# A nanobody against a Bacteroidota IPExxxVDY family protein

The surface covered by this nanobody (VHH) consisted mostly of loops, with a short stretch of strand alongside, on an IPExxxVDY family protein from a Bacteroidota bacterium. It mixed hydrophobic side chains with polar and charged ones. The target sequence may represent a single domain of the protein.

Target: MRKTKFIVDHELEASVIGLVSTLKDYKLAWNINQVFKIDLFMQPELRIELVKDTDLSITNYLYSTEFQQIRLIKNKSNEANSGYLIPELVNFDFFIMISGENDLSSDDPVFDKMHTIKGINYFQLIDVSKLKSKDNFIF

Starting nanobody: QVQLQESGGGLVQAGGSLRLSCKASGIIFSLYTMTWYRQAPGKERELVALIATDDYELTVDSVKGRFTISRDNVQNTVYLEMNNLKPEDTAVYYCNAVHPELDLEYWGQGTQVTVSS

The predicted pose of the binder on its target:
Amino acid sequence: MRKTKFIVDHELEASVIGLVSTLKDYKLAWNINQVFKIDLFMQPELRIELVKDTDLSITNYLYSTEFQQIRLIKNKSNEANSGYLIPELVNFDFFIMISGENDLSSDDPVFDKMHTIKGINYFQLIDVSKLKSKDNFIF
Amino acid sequence: QVQLQESGGGLVQAGGSLRLSCKASGIIFSLYTMTWYRQAPGKERELVALIATDDYELTVDSVKGRFTISRDNVQNTVYLEMNNLKPEDTAVYYCNAVHPELDLEYWGQGTQVTVSS
Repeated sequence: MRKTKFIVDHELEASVIGLVSTLKDYKLAWNINQVFKIDLFMQPELRIELVKDTDLSITNYLYSTEFQQIRLIKNKSNEANSGYLIPELVNFDFFIMISGENDLSSDDPVFDKMHTIKGINYFQLIDVSKLKSKDNFIF
Repeated sequence: QVQLQESGGGLVQAGGSLRLSCKASGIIFSLYTMTWYRQAPGKERELVALIATDDYELTVDSVKGRFTISRDNVQNTVYLEMNNLKPEDTAVYYCNAVHPELDLEYWGQGTQVTVSS
């Protein structure tokens, strides 16, 4: 287990929505952009070294303004036999992370728009406080 | 050879309860995320509930409060306790095992649950 003093007690300050989808990442990103009128743009892969010397390579998209960040993140690593960003949630193909205004409730009107995005089979607001792997969302 | 064998399905009246079991062999059970899926005729297979290796569990919103997933790593078995069953819960229920670090996934054959009104 790696120990970093400067990030002790750092908590994730984002809302996380889990997505079940068989779409390719770029097509899902396009569909999200059309519904929310944003511009998720592909970034260099996230390279994450986990405990047990496991390296993850994770596809991600970012839309950033002065006040908010929205990310689309693939859960399964691009490297064979490397696993998942969030191993508790292997069944979720992607996550949407929304930073800047992170008090989303399940009743938030944003979820009405989520239902109109083509290619999302299921989505759910994730209670990250119960995830052992929640620090893997901190980049 | 890896096997996942579901049991406990059957016919039940609306409002009733069933307990599904899935016994695993040929894997180190405690290292796998166990999941229940279901598939109604003409519909896509859908997630119902999962339980991770650290016992983190999630149930989908449509069954939250009615279904409970649990696992017994001594008996190599995952359970789905289904209460207050509704006709829309009628489906074939499938057990699934996924290794969270390797590209290994296994499926059971499924067990039919039929909820009559």

All structures and outcomes here are model-based predictions that have not been tested by experiment. Residues are numbered sequentially along each chain, without an antibody numbering scheme.

The target loop from Pro87 to Phe92 met all three CDRs and part of the framework. CDR2 and the adjoining framework also reached the target's Tyr122, Gln124, Lys130 and Leu131, while CDR3 extended toward its Lys76 and Asn81. Each mutant was made from, and compared with, the working design, meaning the best one found up to that point.

## CDR3 and CDR1 at the target's Pro87 and Val90

P100L replaced a CDR3 proline that rested against the target's Pro87. Predicted binding fell far below that of the starting design. The mutant had no reliable pose, so its contacts could not be read. Proline is compact and restrains the backbone, and leucine may have compromised either the fit or the shape of the loop.

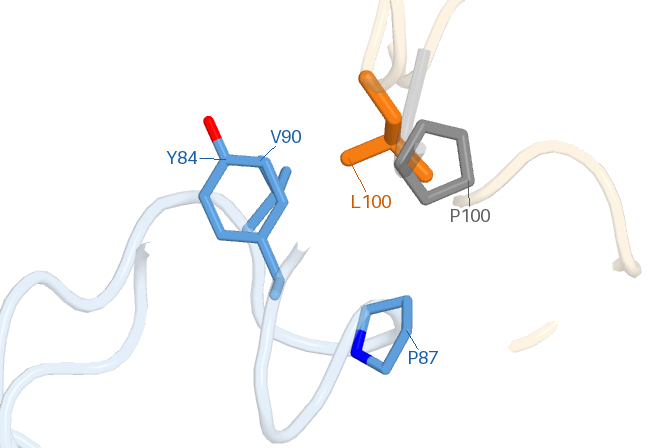
The P100L site near the target's Tyr84, Pro87 and Val90, with the old side chain in gray, the new one in orange and target residues in blue. Here and below, any dashes link polar atoms that lie close in one sampled model; a bond that most other predictions lack is treated as absent in the text.

P100Y put an aromatic ring in place of the same proline. Its predicted affinity declined sharply. Tyr100 lay against the target's Tyr84, Pro87 and Val90, but the binder's Leu102 and Asp103 lost contacts with target Asn81, and its Glu44 lost a hydrogen bond to target Asn121. Both substitutions suggested that proline's size or rigidity mattered more than added hydrophobic surface.

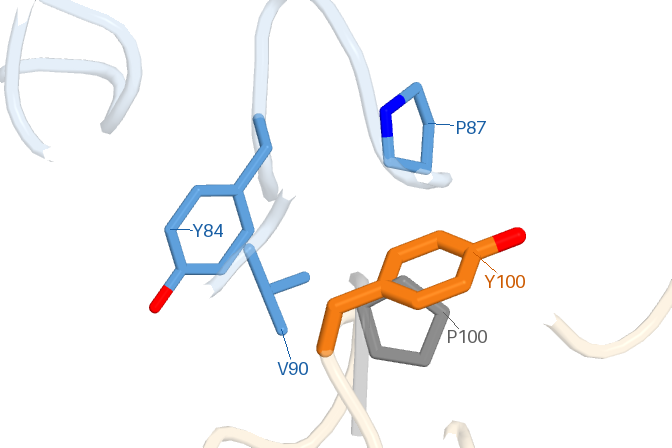
The P100Y mutation with the target's Tyr84, Pro87 and Val90.

T33N changed a CDR1 threonine that packed against the target's Val90. The prediction was enhanced binding, and the mutant became the working design. Asn33 hydrogen-bonded to the backbone of target Pro87, probably because its amide could donate to a carbonyl beyond threonine's reach. CDR3 contacts shifted too: the binder's Asp103 gained a hydrogen bond to target Tyr84, while it and Leu102 gave up contacts with Asn81.

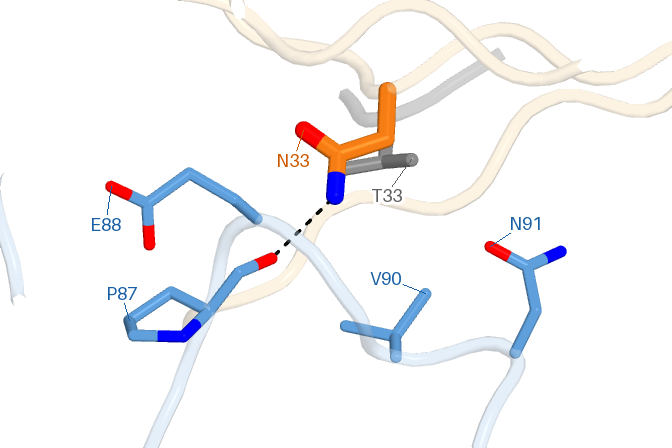
The T33N mutation beside the target's Pro87, Glu88, Val90 and Asn91.

## CDR2 along the target's Glu88 to Phe92

L50Y enlarged a CDR2 leucine that sat against the target's Leu89 and Asn91. This mutant was predicted to bind far worse and could not be placed on the target with confidence. A rigid phenol ring may have been too large for the space that leucine filled.

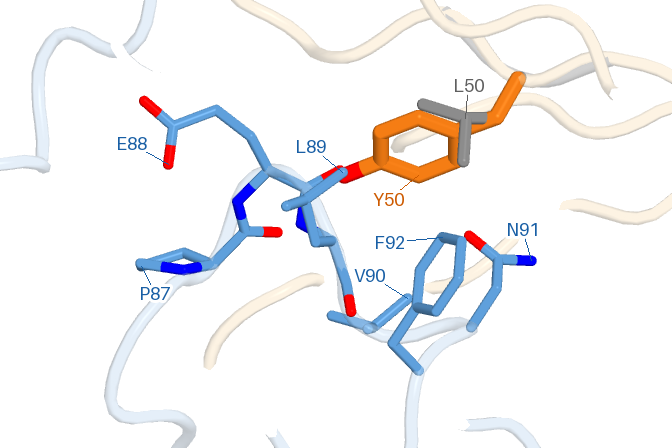
The L50Y mutant laid onto the earlier design's pose, with target residues Pro87 through Phe92.

A52K introduced a long, positive side chain where the binder's alanine touched target Glu88. It greatly reduced predicted binding, and no dependable pose emerged. Although lysine can pair with glutamate, a position this close to the target probably had room for little more than a methyl group.

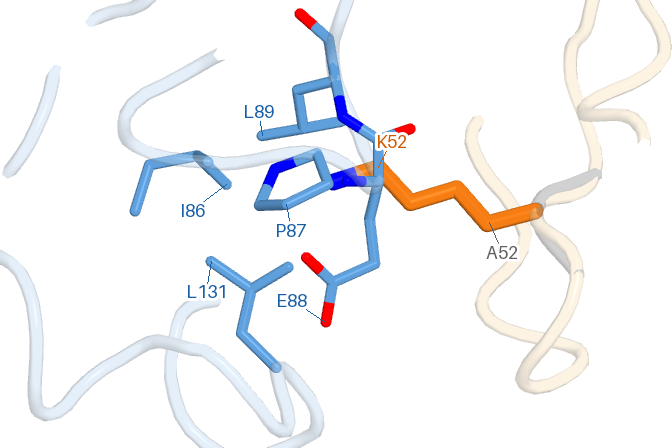
The A52K mutant laid onto the earlier design's pose, near the target's Ile86, Pro87, Glu88, Leu89 and Leu131.

D54T exchanged a CDR2 aspartate that touched the target's Glu88 and Lys132, with its negative charge close to that of Glu88. The computed effect was an improvement, and the mutation joined T33N in the working design. Thr54 still packed against both residues, so the likely gain was relief of charge repulsion with the contacts preserved.

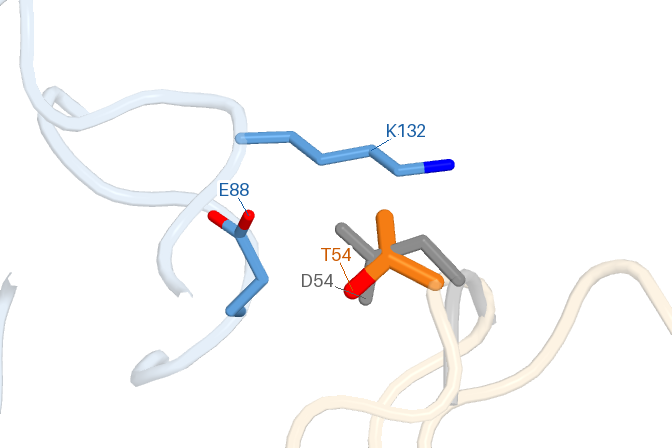
The D54T mutation with the target's Glu88 and Lys132.

L50F and L58F together replaced the binder leucines lying against target Leu89 and Asn91 (position 50) and Phe92 and Gln124 (position 58). Predicted binding was far down on the working design. Both phenylalanines kept those partners, and Phe50 also reached Phe92, but framework Leu47 lost its contact with that residue. The rings may have crowded the area around Phe92, though their separate effects could not be distinguished.

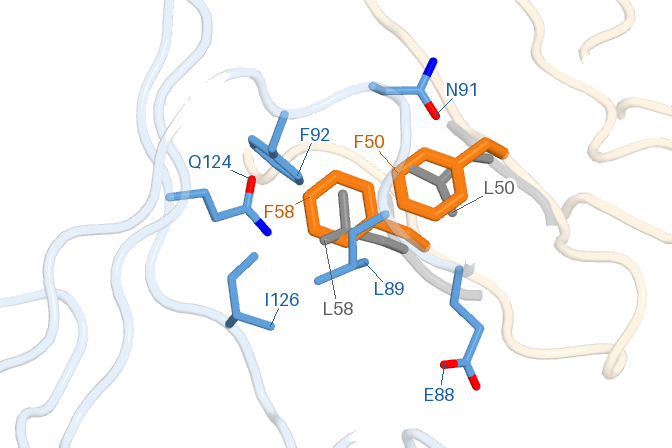
The L50F and L58F mutations among the target's Glu88, Leu89, Asn91, Phe92, Gln124 and Ile126.

## The target's Pro87 backbone and the edges of the interface

N33F swapped the binder asparagine that bonded to the backbone of target Pro87 for phenylalanine. Modelled affinity dropped steeply, and the pose was too uncertain to interpret. Phenylalanine's side chain has no hydrogen-bond donor, and its bulk may also have kept CDR1 from approaching the loop.

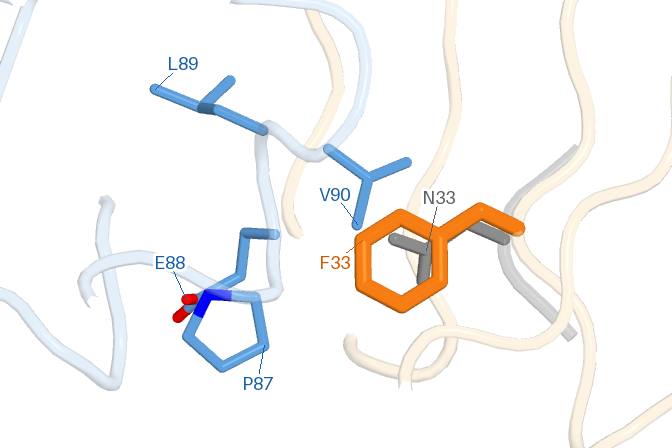
The N33F site with the target's Pro87, Glu88, Leu89 and Val90.

D55G removed a CDR2 side chain that had no consistent contact with the target. Predicted binding was essentially unchanged, and the working design kept Asp55. Gly55 made no lasting contact either. Unlike the neighbouring aspartate originally at position 54, this one had not been seen close to target Glu88, so there was probably little repulsion to relieve.

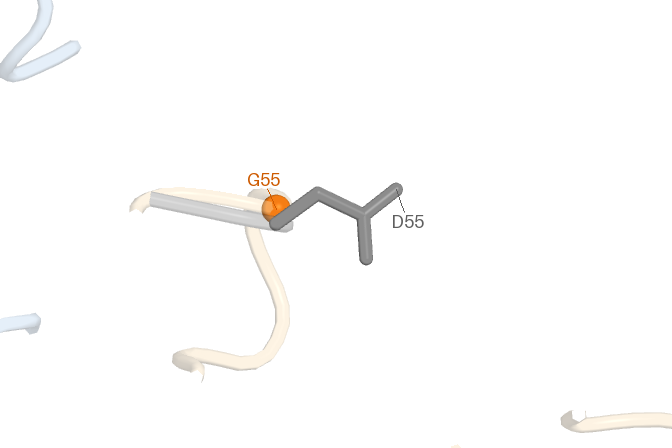
The D55G mutation, with no target residue near enough to be drawn.

N33H and T54S altered both the asparagine bonded to target Pro87 and the threonine touching target Glu88 and Lys132. The double mutant was predicted to bind much worse. His33 retained the backbone hydrogen bond and packed against Pro87, Glu88 and Val90, but the binder's Pro100 lost contact with Pro87, and Ser54 touched only Lys132. Crowding by histidine, the loss of threonine's methyl group, or both could have been responsible.

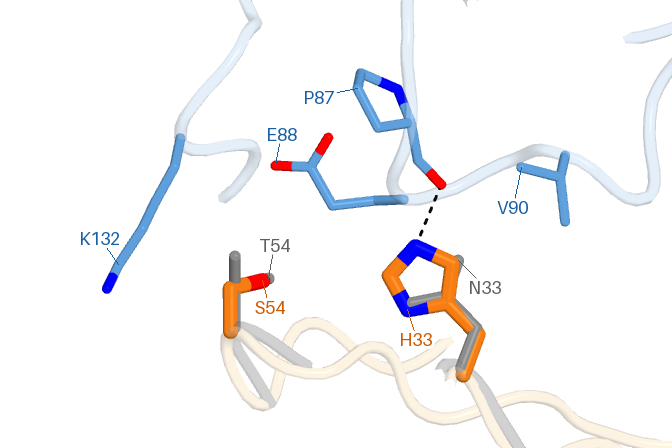
The N33H and T54S mutations with the target's Pro87, Glu88, Val90 and Lys132.

N33L and L58I replaced that same asparagine and the leucine resting on target Phe92 and Gln124. Together they cut predicted binding severely, leaving no trustworthy pose. Leucine could not supply the hydrogen bond to Pro87, a plausible cause, but the branching of isoleucine near the backbone may also have disturbed the fit at position 58.

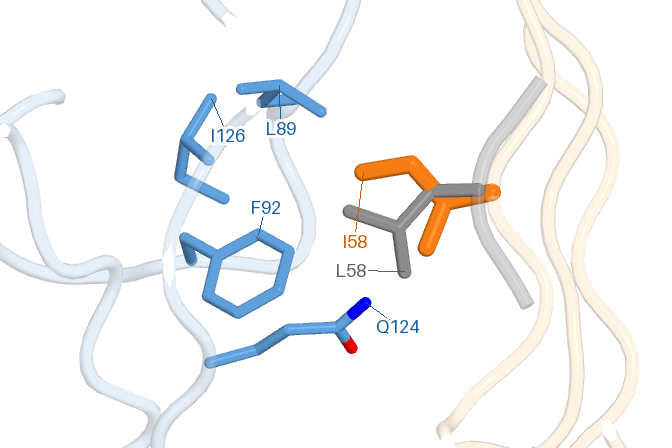
The L58I site near the target's Leu89, Phe92, Gln124 and Ile126.

L31R in CDR1 and H99D in CDR3 changed binder residues that had no persistent target contact. The predicted effect was an improvement, and both mutations entered the working design. Neither Arg31 nor Asp99 settled against the target, so the contacts did not explain the gain. An effect on loop shape or electrostatics was possible, but neither mutation was examined alone.

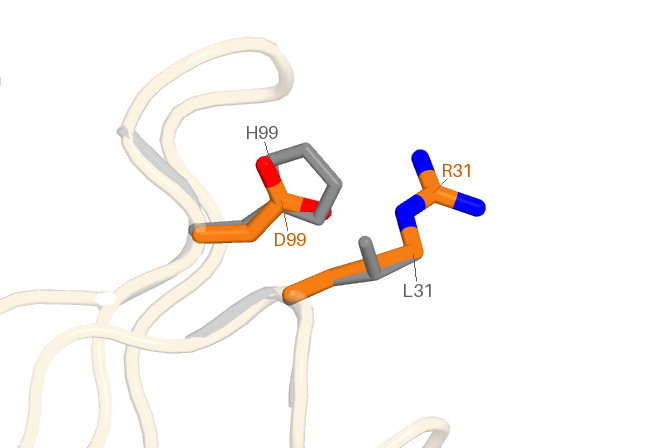
The L31R and H99D mutations, with no target residue close enough to appear.

T59Y changed a binder residue whose backbone hydrogen-bonded to the target's Gln124. Predicted binding stayed about level, and the mutation was not carried forward. Tyr59 preserved the bond, although the binder's Asp61 no longer packed against Gln124. Because position 59 interacted through its main chain, its side chain probably mattered little.

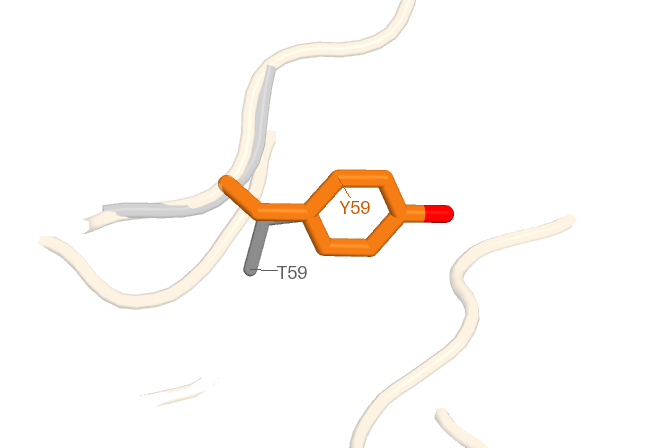
The T59Y mutation, with no target residue within drawing range.

## Polar and charged side chains facing the target's central loop

N33Y and L50N replaced the asparagine bonded to target Pro87 and the leucine against target Leu89 and Asn91. Computed affinity declined greatly, and no pose could be assigned with confidence. Tyrosine brought the kind of bulk that phenylalanine had at position 33, while asparagine removed hydrophobic surface at position 50. Either could have contributed.

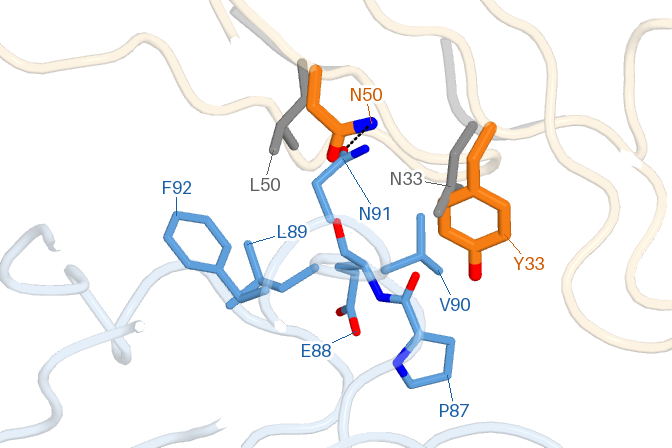
The N33Y and L50N sites along target residues Pro87 through Phe92.

L50D put a carboxylate in place of the leucine that touched target Leu89 and Asn91. The prediction was reduced binding, though the drop was smaller than with tyrosine there. Asp50 hydrogen-bonded to Asn91 but lost the packing against both residues. The new bond apparently did not repay the lost packing and the cost of partly burying a charge.

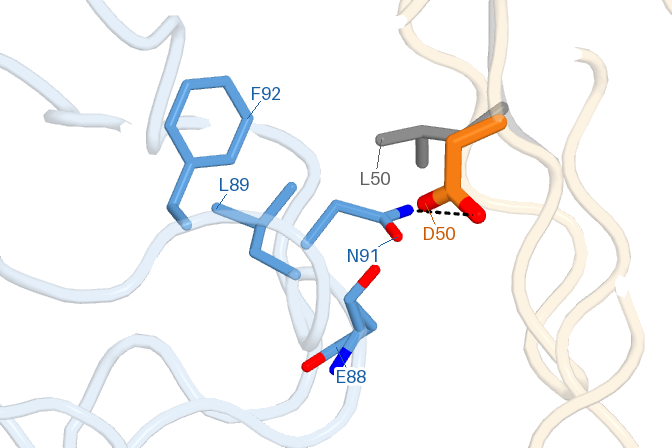
The L50D mutation with the target's Glu88, Leu89, Asn91 and Phe92.

Y56R replaced a CDR2 tyrosine that lay against the target's Glu88, Leu89, Lys130 and Leu131 and hydrogen-bonded to the backbone of Asp127. The mutant was expected to bind far worse. It adopted a different pose, in which Arg56 bonded to the backbone of target Asn91 and formed a salt bridge with Asp93. The shift suggested that tyrosine had anchored the original arrangement in a way that a flexible, charged side chain could not.

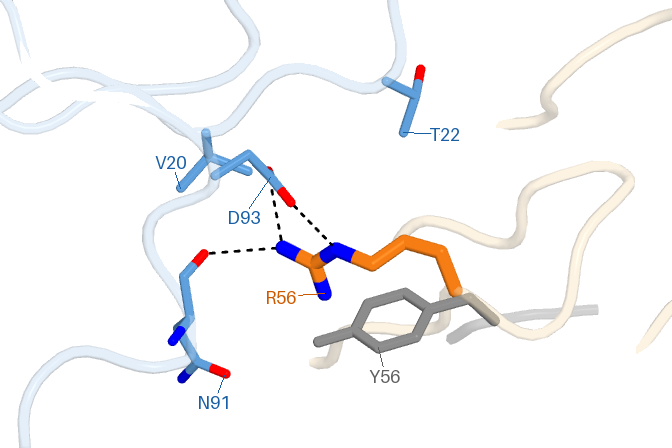
The Y56R mutation with the old binder laid onto the new pose, near the target's Val20, Thr22, Asn91 and Asp93.

N33D turned the amide that bonded to target Pro87 into a carboxylate of nearly the same shape. This lowered predicted binding drastically. Asp33 only grazed Pro87, Glu88 and Val90, and packing was lost between binder Leu50 and target Asn91 and between binder Asp103 and target Tyr84. A charged aspartate cannot donate a hydrogen bond to a carbonyl, and nearby Glu88 may have repelled it as well.

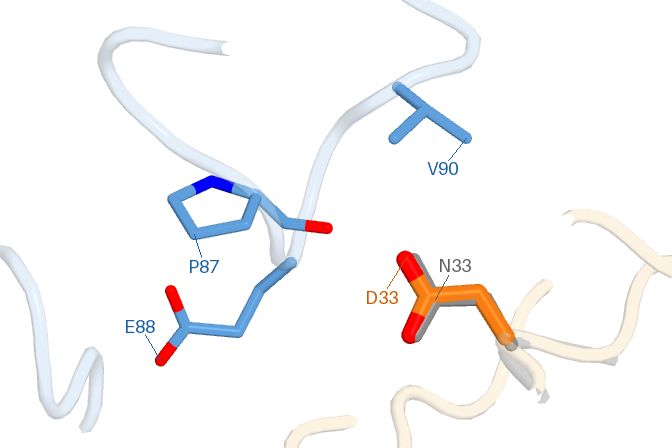
The N33D mutation with the target's Pro87, Glu88 and Val90.

N33T restored the original threonine in place of the asparagine bonded to target Pro87. Against the working design, the predicted effect was a large reduction. Thr33 returned to packing on Val90 without the backbone bond. The binder's Pro100 picked up contacts with target Tyr84 and Val90, while its Asp103 stopped packing on Tyr84. The reversal supported the value of Asn33 with the other retained mutations present.

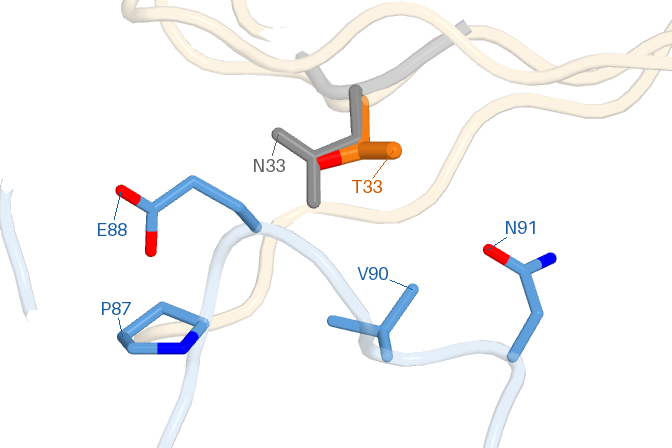
The N33T mutation beside the target's Pro87, Glu88, Val90 and Asn91.

## What the predictions favored on this surface

The best design carried L31R, T33N, D54T and H99D. It was predicted to bind far better than the starting nanobody, with a confidently modelled interface.

Final nanobody: QVQLQESGGGLVQAGGSLRLSCKASGIIFSRYNMTWYRQAPGKERELVALIATTDYELTVDSVKGRFTISRDNVQNTVYLEMNNLKPEDTAVYYCNAVDPELDLEYWGQGTQVTVSS

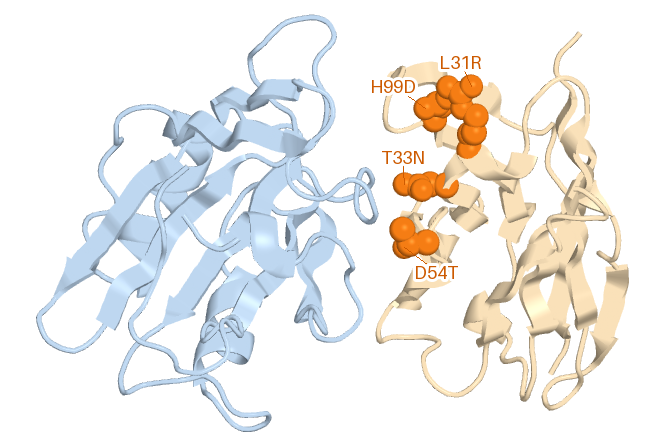
The whole final complex, with the target in pale blue, the binder in pale orange and the side chains that differ from the start as orange spheres.

The predictions favored a close fit to the target loop from Pro87 to Phe92. Binder position 33 did best with asparagine, a small, neutral donor able to reach the Pro87 backbone. Beside target Glu88, the preferred residues were a small alanine at position 52 and an uncharged threonine at 54. Leucine suited position 50 against Leu89 and Asn91, proline suited position 100 against Pro87, and tyrosine at 56 bridged the loop and the region from Asp127 to Leu131. Leu58 remained on Phe92 and Gln124, although its alternatives appeared only in double mutants.

Other contacts came from residues that were never varied. The binder's Thr35 and Tyr37 hydrogen-bonded to target Asn91, Leu47 packed on Asn91 and Phe92, Val98 on Val90, and Val60 and Asp61 met Tyr122. Its Asp103 formed a salt bridge with Lys76 and a hydrogen bond with Tyr84. Binder positions 55 and 59 tolerated the substitutions tried, and Arg31 with Asp99 was favored as a pair without steady target contact.

The changes to avoid, according to the predictions, were added bulk at positions 33, 50, 52 and 100, negative charge at 33, 50 and 54, and arginine in place of Tyr56. A new contact did not justify a mutation when it came at the expense of the existing fit around the loop.